Client: The target is the Retrotransposon Copia-like N-terminal domain-containing protein from Poales, possibly just one domain of it: MAGSSSSASGIASMLTHPVSEKLAKNNHATWKAQVVATMRGARLEGYLTGKATAPAAELDGKDGDKGVKVVNPAYDDWLASDQQVLSFLLASVSKEVLTQIATKTTAVDAWRTIETMFSSQKRARAVNTRLALSTTHKGI

The starting antibody Fv, numbered sequentially along each chain, is: VH: EVQLLESGGGLVQPGGSLRLSCAASGFSFSILYTGWVRQAPGKGLEWVSSIIGSGGFTYYADSVKGRFTISRDNSKNTLYLQMNSLRAEDTAVYYCAKVDPRRGSLAFAYWGQGTLVTVSS VL: DIQMTQSPSSLSASVGDRVTITCRASQYIDDDLNWYQQKPGKAPKLLIYSADTLQSGVPSRFSGSGSGTDFTLTISSLQPEDFATYYCQQNAIFPITFGQGTKVEIK

Structure prediction before any mutation:
Amino acid sequence: MAGSSSSASGIASMLTHPVSEKLAKNNHATWKAQVVATMRGARLEGYLTGKATAPAAELDGKDGDKGVKVVNPAYDDWLASDQQVLSFLLASVSKEVLTQIATKTTAVDAWRTIETMFSSQKRARAVNTRLALSTTHKGI
Amino acid sequence: EVQLLESGGGLVQPGGSLRLSCAASGFSFSILYTGWVRQAPGKGLEWVSSIIGSGGFTYYADSVKGRFTISRDNSKNTLYLQMNSLRAEDTAVYYCAKVDPRRGSLAFAYWGQGTLVTVSS
Amino acid sequence: DIQMTQSPSSLSASVGDRVTITCRASQYIDDDLNWYQQKPGKAPKLLIYSADTLQSGVPSRFSGSGSGTDFTLTISSLQPEDFATYYCQQNAIFPITFGQGTKVEIK
């Protein structure tokens, strides 16, 4: 991990302060306020909004090595930060919400999935149906 | 270019064990999002197991839960599948498959050539 | 678990034909649907991800459409190298599941 280890002190502090309640169907606004405040404090909100875009994974080599691709250290830094934000999101949701976002591989896609689940009256109805299906008791 | 190379397949008796390995190479990716997909002779594709994320969360198909264990060694860039209590229905070609996390989804963009596991007496 | 049902199970078509393969999910999966091509004796190859996004290096005659539960893979002008089996796969929720496959034969 090139060049990012000393800049991670704010992230480590933020990882010790989880949300007060895990995201469930009735607490989205309170949960969101805490997550956004945490991400702003760590300067990581761009990973939720998508403004922290992934840089190229490889760069062209130096003049003497024409055509040779080299690893871009900025990509590794981006991936490390994105995956920390994603890990925070996954730890901050109830089991029922987790089953809906476990397959998302970036913080922005997990975030957008959550926001789609909890937005508008039509989408609130869809979220309630999905959560009800995931918690439905066995039966006839 | 990302390349995946499986090894460890072979013939084994029912109740036996095998350990499959998948060596990954490439400069752009880690093995954070990898899995095993199998294909019985003449049959379709069946997802077996995945290990995802920096936390190493593991998921298994119901048909292999409790018998198979997925793991990885990030320092060797290698994925493993420990297969115990093997049954005849586990006979298949086992593919190692990898996701590019930047796509936001579990689409298997990279595949190895497969390694054959045969479980018979 | 989400079951993925492909139709048809097999088809025969001539070079130049438009070929359509469908995939139905047993539950709503938004656009979390991928398509793969597999030739005999070879590993699968990703064609389409997120229902309609073409993977790099895949010919433009392949396209995907649909959302929710009903999805379609289309080959606009079938070529001899398109003889293969095609699979859909959902990644909305674990366990990951594939359709049973569609074998495309060239007349």

Consultant: Every structure and binding effect here is a computed prediction rather than a measurement.

Client: In the first trial, is the variant with VH p.Pro101Gln, VH p.Ser105Asn and VL p.Ile96Ser worse at binding than the starting design?

Consultant: Yes, it is predicted to be far worse. Originally, VH Pro101 rests against target Leu79, both it and VH Ser105 make backbone hydrogen bonds to target Thr105, and VL Ile96 grazes target Thr103. The variant cannot be placed reliably, so its contacts cannot show which mutation is responsible. The start remains the parent sequence, the best design so far.

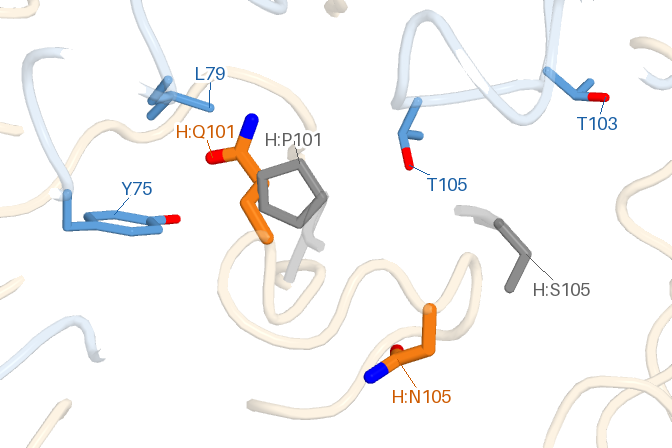
VH p.Pro101Gln and p.Ser105Asn overlaid on the parent pose, with old side chains gray, new ones orange, and target Tyr75, Leu79, Thr103 and Thr105 blue. Throughout, dashed lines are the polar contacts of just the one model drawn; the description keeps to bonds found in a majority of the models.

Client: What happens to binding if we go with VH p.Ser105Asp?

Consultant: Predicted binding is roughly unchanged. This CDR-H3 residue loses its hydrogen bond to target Thr105 and only brushes that residue and target Thr103, suggesting that this particular bond is dispensable. Serine stays.

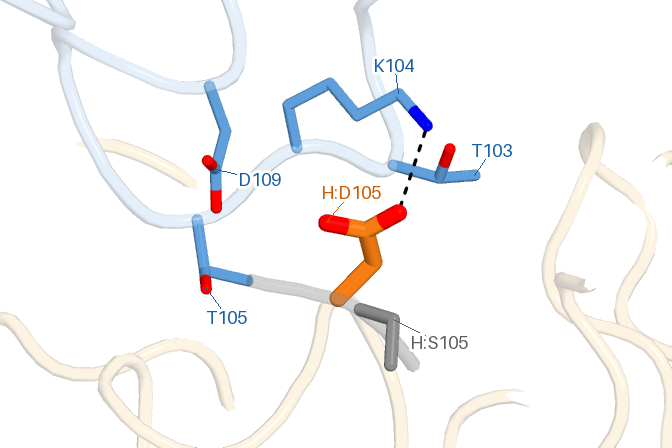
VH p.Ser105Asp beside target Thr103, Lys104, Thr105 and Asp109.

Client: Tell me plainly whether VH p.Leu106Ile helps or harms binding.

Consultant: It helps in the prediction, and joins the parent sequence. Leucine lies against target Thr103 and Thr105; isoleucine keeps the Thr103 contact and adds a hydrogen bond between their backbones. Branching closer to the main chain may help CDR-H3 settle against this target loop. Elsewhere, VH Ser28 gains contact with target Val71 and a hydrogen bond to target Asp76, while VH Ser54 bonds to the backbone of target Gln83.

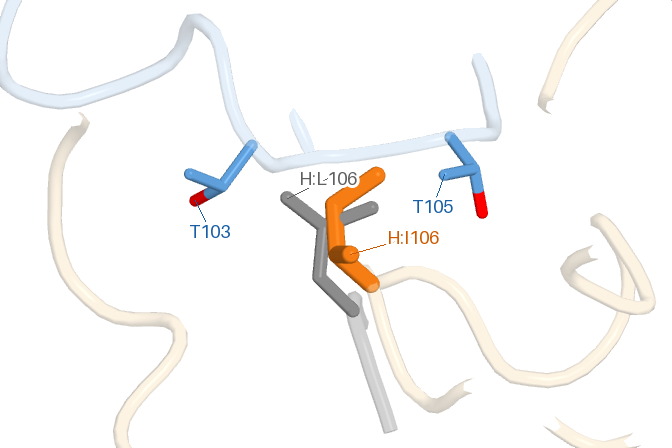
VH p.Leu106Ile with target Thr103 and Thr105.

Client: Give a verdict on VH p.Ser54Arg, VH p.Gly104Phe, VL p.Asp32Ser and VL p.Ile93Leu: tighter, looser or the same?

Consultant: Much looser, as modelled, so none is kept. VH Gly104 hydrogen-bonds through its backbone to target Thr105, whereas phenylalanine makes only glancing contact, perhaps because its ring cannot fit so close. VL Ser32 loses aspartate's salt bridge to target Lys104. VH Arg54 trades a hydrogen bond for packing against target Gln83 and Gln84, and VL residue 93 moves from target Gln100 to Thr99. The whole pose shifts, and no single mutation can be blamed.

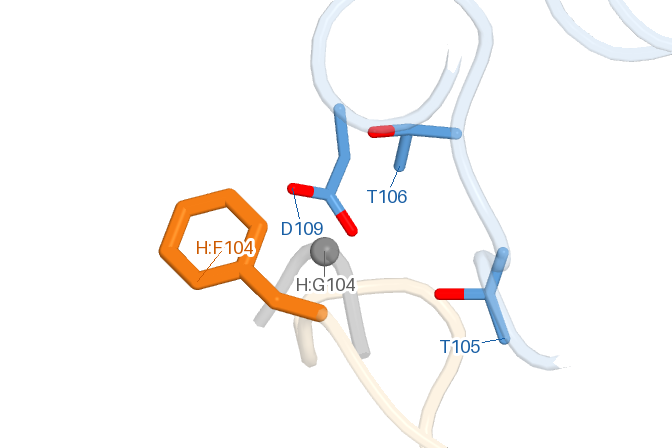
VH p.Gly104Phe near target Thr105, Thr106 and Asp109.

Client: Is the VL p.Ile93Val variant a stronger binder?

Consultant: No, it is expected to bind about as well. Isoleucine in CDR-L3 leans on target Gln100, while the shorter valine only skims target Thr99, Gln100 and Thr103. That packing seems to matter little, and the parent sequence stands.

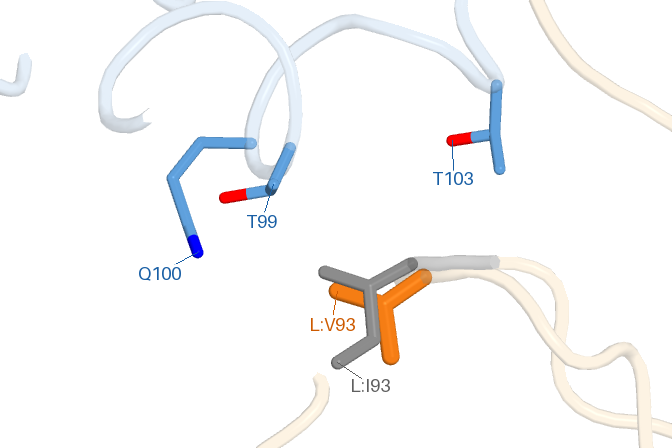
VL p.Ile93Val alongside target Thr99, Gln100 and Thr103.

Client: Is the variant with VH p.Ile31Leu, VH p.Arg103Tyr and VL p.Ala92Asp worse at binding than the parent sequence?

Consultant: No, it is predicted to be better, and all three carry forward. The contacts don't explain why. Before and after, VH residue 31 has no stable partner, VH residue 103 hardly reaches target Thr105, and VL residue 92 makes a backbone hydrogen bond to target Thr103.

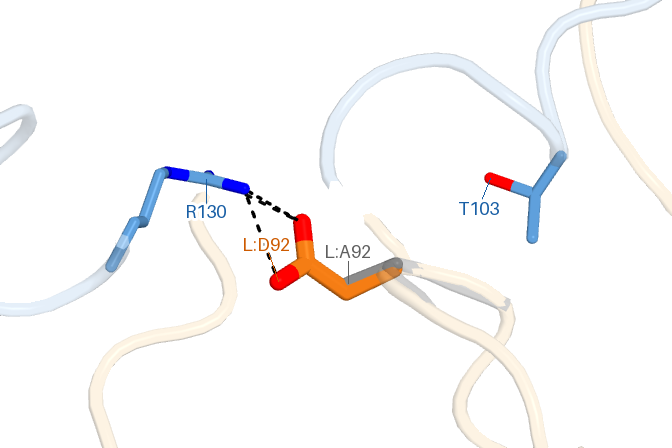
VL p.Ala92Asp with target Thr103 and Arg130, the earlier binder overlaid on the new pose.

Client: What happens with VH p.Ser105Arg plus VL p.Asp32Thr, p.Asn91Met and p.Asp92Leu?

Consultant: Computed binding gets much weaker, and the set is dropped. VL Thr32 loses the salt bridge to target Lys104, while VH Arg105 brings a positive charge near that same lysine. VL residues 91 and 92 keep their backbone bonds to target Thr103, but VH Ile106 loses its own. Replacing attraction with repulsion is a plausible cause, though this trial doesn't isolate it.

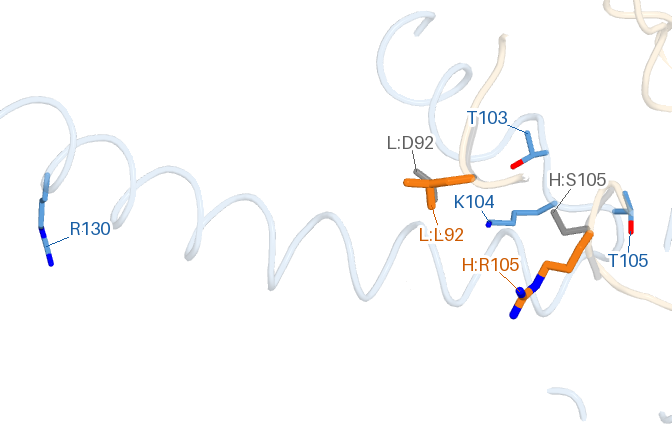
VH p.Ser105Arg and VL p.Asp92Leu with target Thr103, Lys104, Thr105 and Arg130.

Client: Tell me whether VH p.Ile106Ser with VL p.Gln27Trp, p.Asp92Gln and p.Pro95Glu helps or harms.

Consultant: It harms predicted binding greatly, so the parent sequence stays. There, VH Ile106 and VL Asp92 both engage target Thr103, while VL Gln27 and Pro95 have no lasting target contact. The variant has no trustworthy pose to compare. Serine may be too small to pack, or losing proline may loosen CDR-L3, but both are guesses.

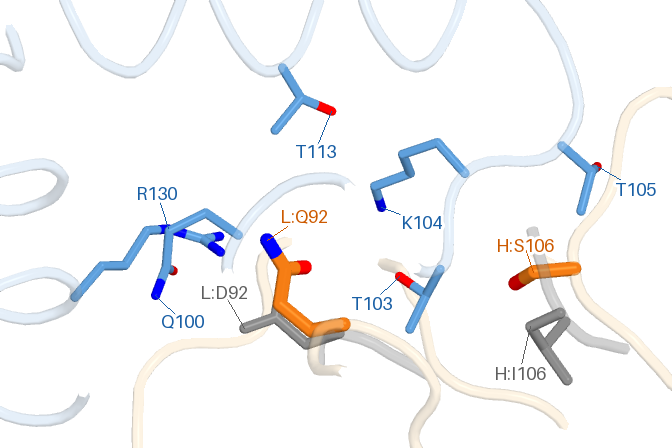
VL p.Asp92Gln and VH p.Ile106Ser overlaid on the parent pose, near target Thr103, Lys104, Thr105 and Arg130.

Client: What is the verdict on VH p.Ser28Asn, p.Leu32Glu and p.Tyr33His: tighter, looser or the same?

Consultant: About the same in the prediction, so these CDR-H1 mutations are left behind. VH Asn28, like serine, only brushes target Asp76. VH Glu32 and His33 still meet target Leu79 and Thr105 respectively, but both let go of target Gln83. New packing, including VH Leu31 against target Leu79 and Ala80, may compensate.

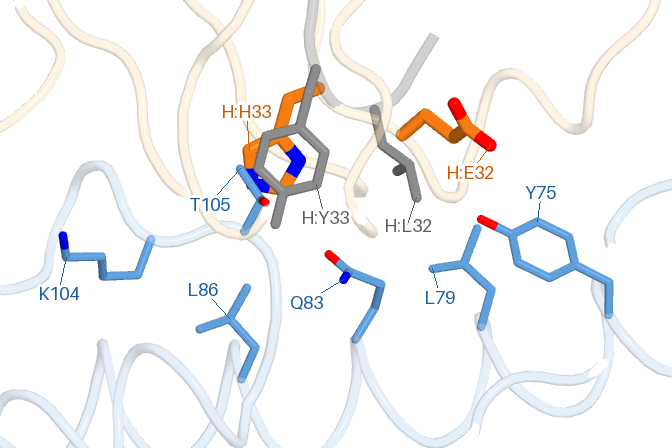
VH p.Tyr33His and p.Leu32Glu with target Leu79, Gln83, Leu86 and Thr105.

Client: Is the VH p.Ile106Val variant a stronger binder?

Consultant: No, it is modelled as weaker, so isoleucine stays. Valine keeps both the packing and the backbone bond with target Thr103, so the local contacts don't explain the drop. However, VH Tyr33 stops packing against target Gln83, and VH Arg102 leaves target Ala54. One carbon fewer may subtly change how the antibody sits.

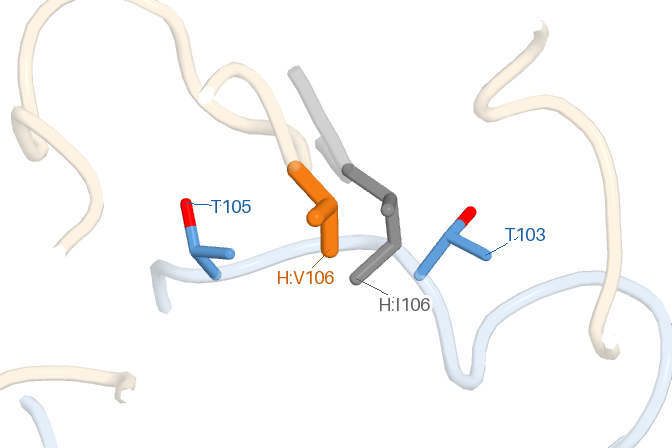
VH p.Ile106Val beside target Thr103 and Thr105.

Client: Is the variant with VH p.Ser28Thr, VH p.Tyr33Phe, VH p.Ser105Gly and VL p.Asp92Ala a worse binder?

Consultant: No, predicted binding is comparable, and the parent sequence is unchanged. Lacking the hydroxyl, VH Phe33 loses the hydrogen bond to target Gln83 but sits against target Leu86 and Thr105. VH Gly105 gives up serine's bond to target Thr103, and VH Thr28 makes only light contact. VH Gly105 and VL Ala92 retain their backbone bonds, which may explain the tolerance.

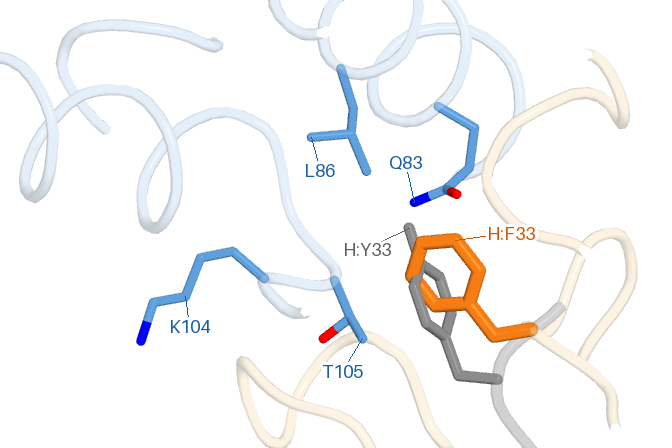
VH p.Tyr33Phe among target Gln83, Leu86, Lys104 and Thr105.

Client: What happens to binding with VH p.Val99Glu?

Consultant: It is predicted to become far weaker, so valine stays. Valine, at the base of CDR-H3, scarcely reaches target Thr105. Glutamate presses against it, while VH Leu32 loses contact with target Leu79. The likely cost is tucking a charge away from water without an opposite charge to pair with.

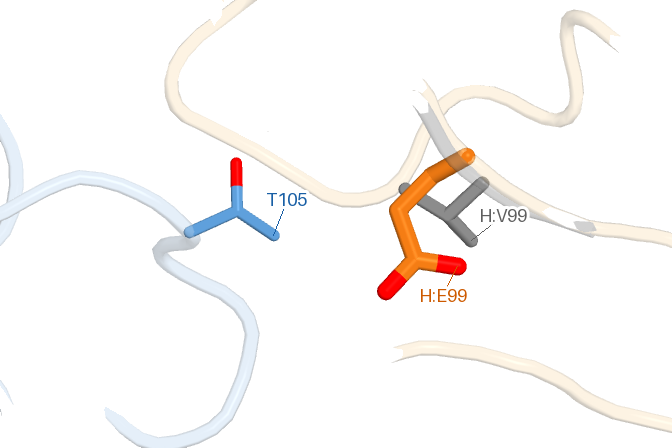
VH p.Val99Glu next to target Thr105.

Client: Plainly, do VH p.Ser28Thr, VH p.Leu32Tyr, VH p.Ser105Gly and VL p.Phe94Tyr together help or harm?

Consultant: They help predicted binding, and all four are kept. VH Thr28 hydrogen-bonds to target Asp76, which serine only grazes. VH Tyr32 keeps target Leu79 but not Gln83, and neighbouring VH Leu31 now nestles against target Asp76, Leu79 and Ala80. VH Gly105 keeps its backbone bond to target Thr105, and VL Tyr94 covers target Ala102 and Thr103 as phenylalanine does.

A closer fit of CDR-H1 along the target helix may outweigh the hydrogen bonds lost from VH Tyr33 to target Gln83 and from VH residues 105 and 106 to target Thr103. The threonine and glycine also appear in an earlier neutral combination, so context seems to matter, and no mutation earns sole credit.

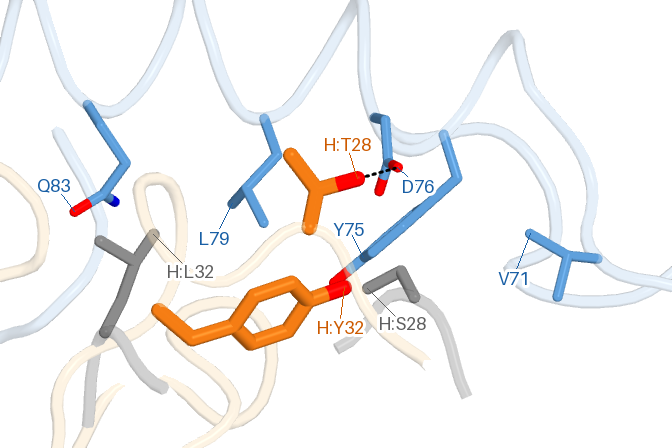
VH p.Leu32Tyr and p.Ser28Thr with target Val71, Tyr75, Asp76, Leu79 and Gln83.

Client: Give a verdict on VH p.Thr28Val, VH p.Arg102Tyr and VL p.Asp32Ser: tighter, looser or the same?

Consultant: About the same, as computed, so none is adopted. VH Val28 loses the hydrogen bond to target Asp76, while VH Tyr102 keeps arginine's contacts with target Ala54 and Tyr75 and adds target Trp78. VL Ser32 gives up the salt bridge to target Lys104, but VL Asp92 takes it over. That may be why losing VL Asp32 is tolerated here, unlike in the two combinations lacking both aspartates.

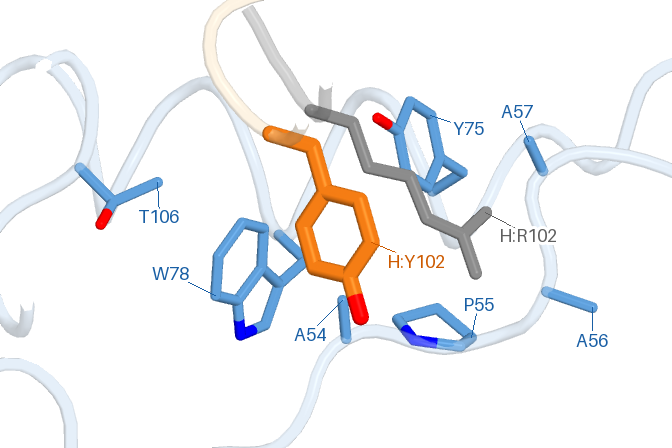
VH p.Arg102Tyr near target Ala54, Pro55, Tyr75 and Trp78.

Client: Which design is best overall?

Consultant: The one from the thirteenth trial, predicted to bind far better than the start, with a confidently modelled interface. It carries VH p.Ser28Thr, p.Ile31Leu, p.Leu32Tyr, p.Arg103Tyr, p.Ser105Gly and p.Leu106Ile, plus VL p.Ala92Asp and p.Phe94Tyr.

Its sequence is: VH: EVQLLESGGGLVQPGGSLRLSCAASGFTFSLYYTGWVRQAPGKGLEWVSSIIGSGGFTYYADSVKGRFTISRDNSKNTLYLQMNSLRAEDTAVYYCAKVDPRYGGIAFAYWGQGTLVTVSS VL: DIQMTQSPSSLSASVGDRVTITCRASQYIDDDLNWYQQKPGKAPKLLIYSADTLQSGVPSRFSGSGSGTDFTLTISSLQPEDFATYYCQQNDIYPITFGQGTKVEIK

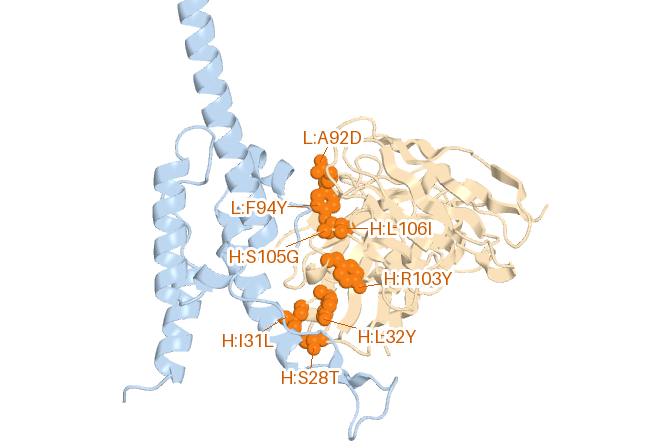
The final complex, with the target pale blue, the binder pale orange and side chains that differ from the start as orange spheres.

Client: What does this target want from a binder?

Consultant: The predictions favor a close backbone fit to the target loop from Ala102 to Thr105. VH Pro101, Gly104 and Gly105 bond to target Thr105, and VL Asn91 and Asp92 to target Thr103. The clearest side-chain preference is isoleucine at VH 106, over leucine or valine. Target Lys104 appears to want an acidic partner, at VL 32 or 92.

Around that loop, the favored design lays VH Tyr33, VH Tyr59 and VL Tyr94 against the target, with VH Phe57 covering target Leu90, Ala91 and Leu98. Along the helix, it offers VH Thr28 as a hydrogen-bond partner for target Asp76, VH Leu31 and Tyr32 as hydrophobic cover for target Leu79, and a large side chain at VH 102 for target Tyr75.

The predictions argue directly against glutamate at VH 99. Less certainly, because the evidence comes from combined mutations, they disfavor bulk at VH 104, replacing VH Pro101, a positive charge beside target Lys104, and leaving that lysine without an acidic partner.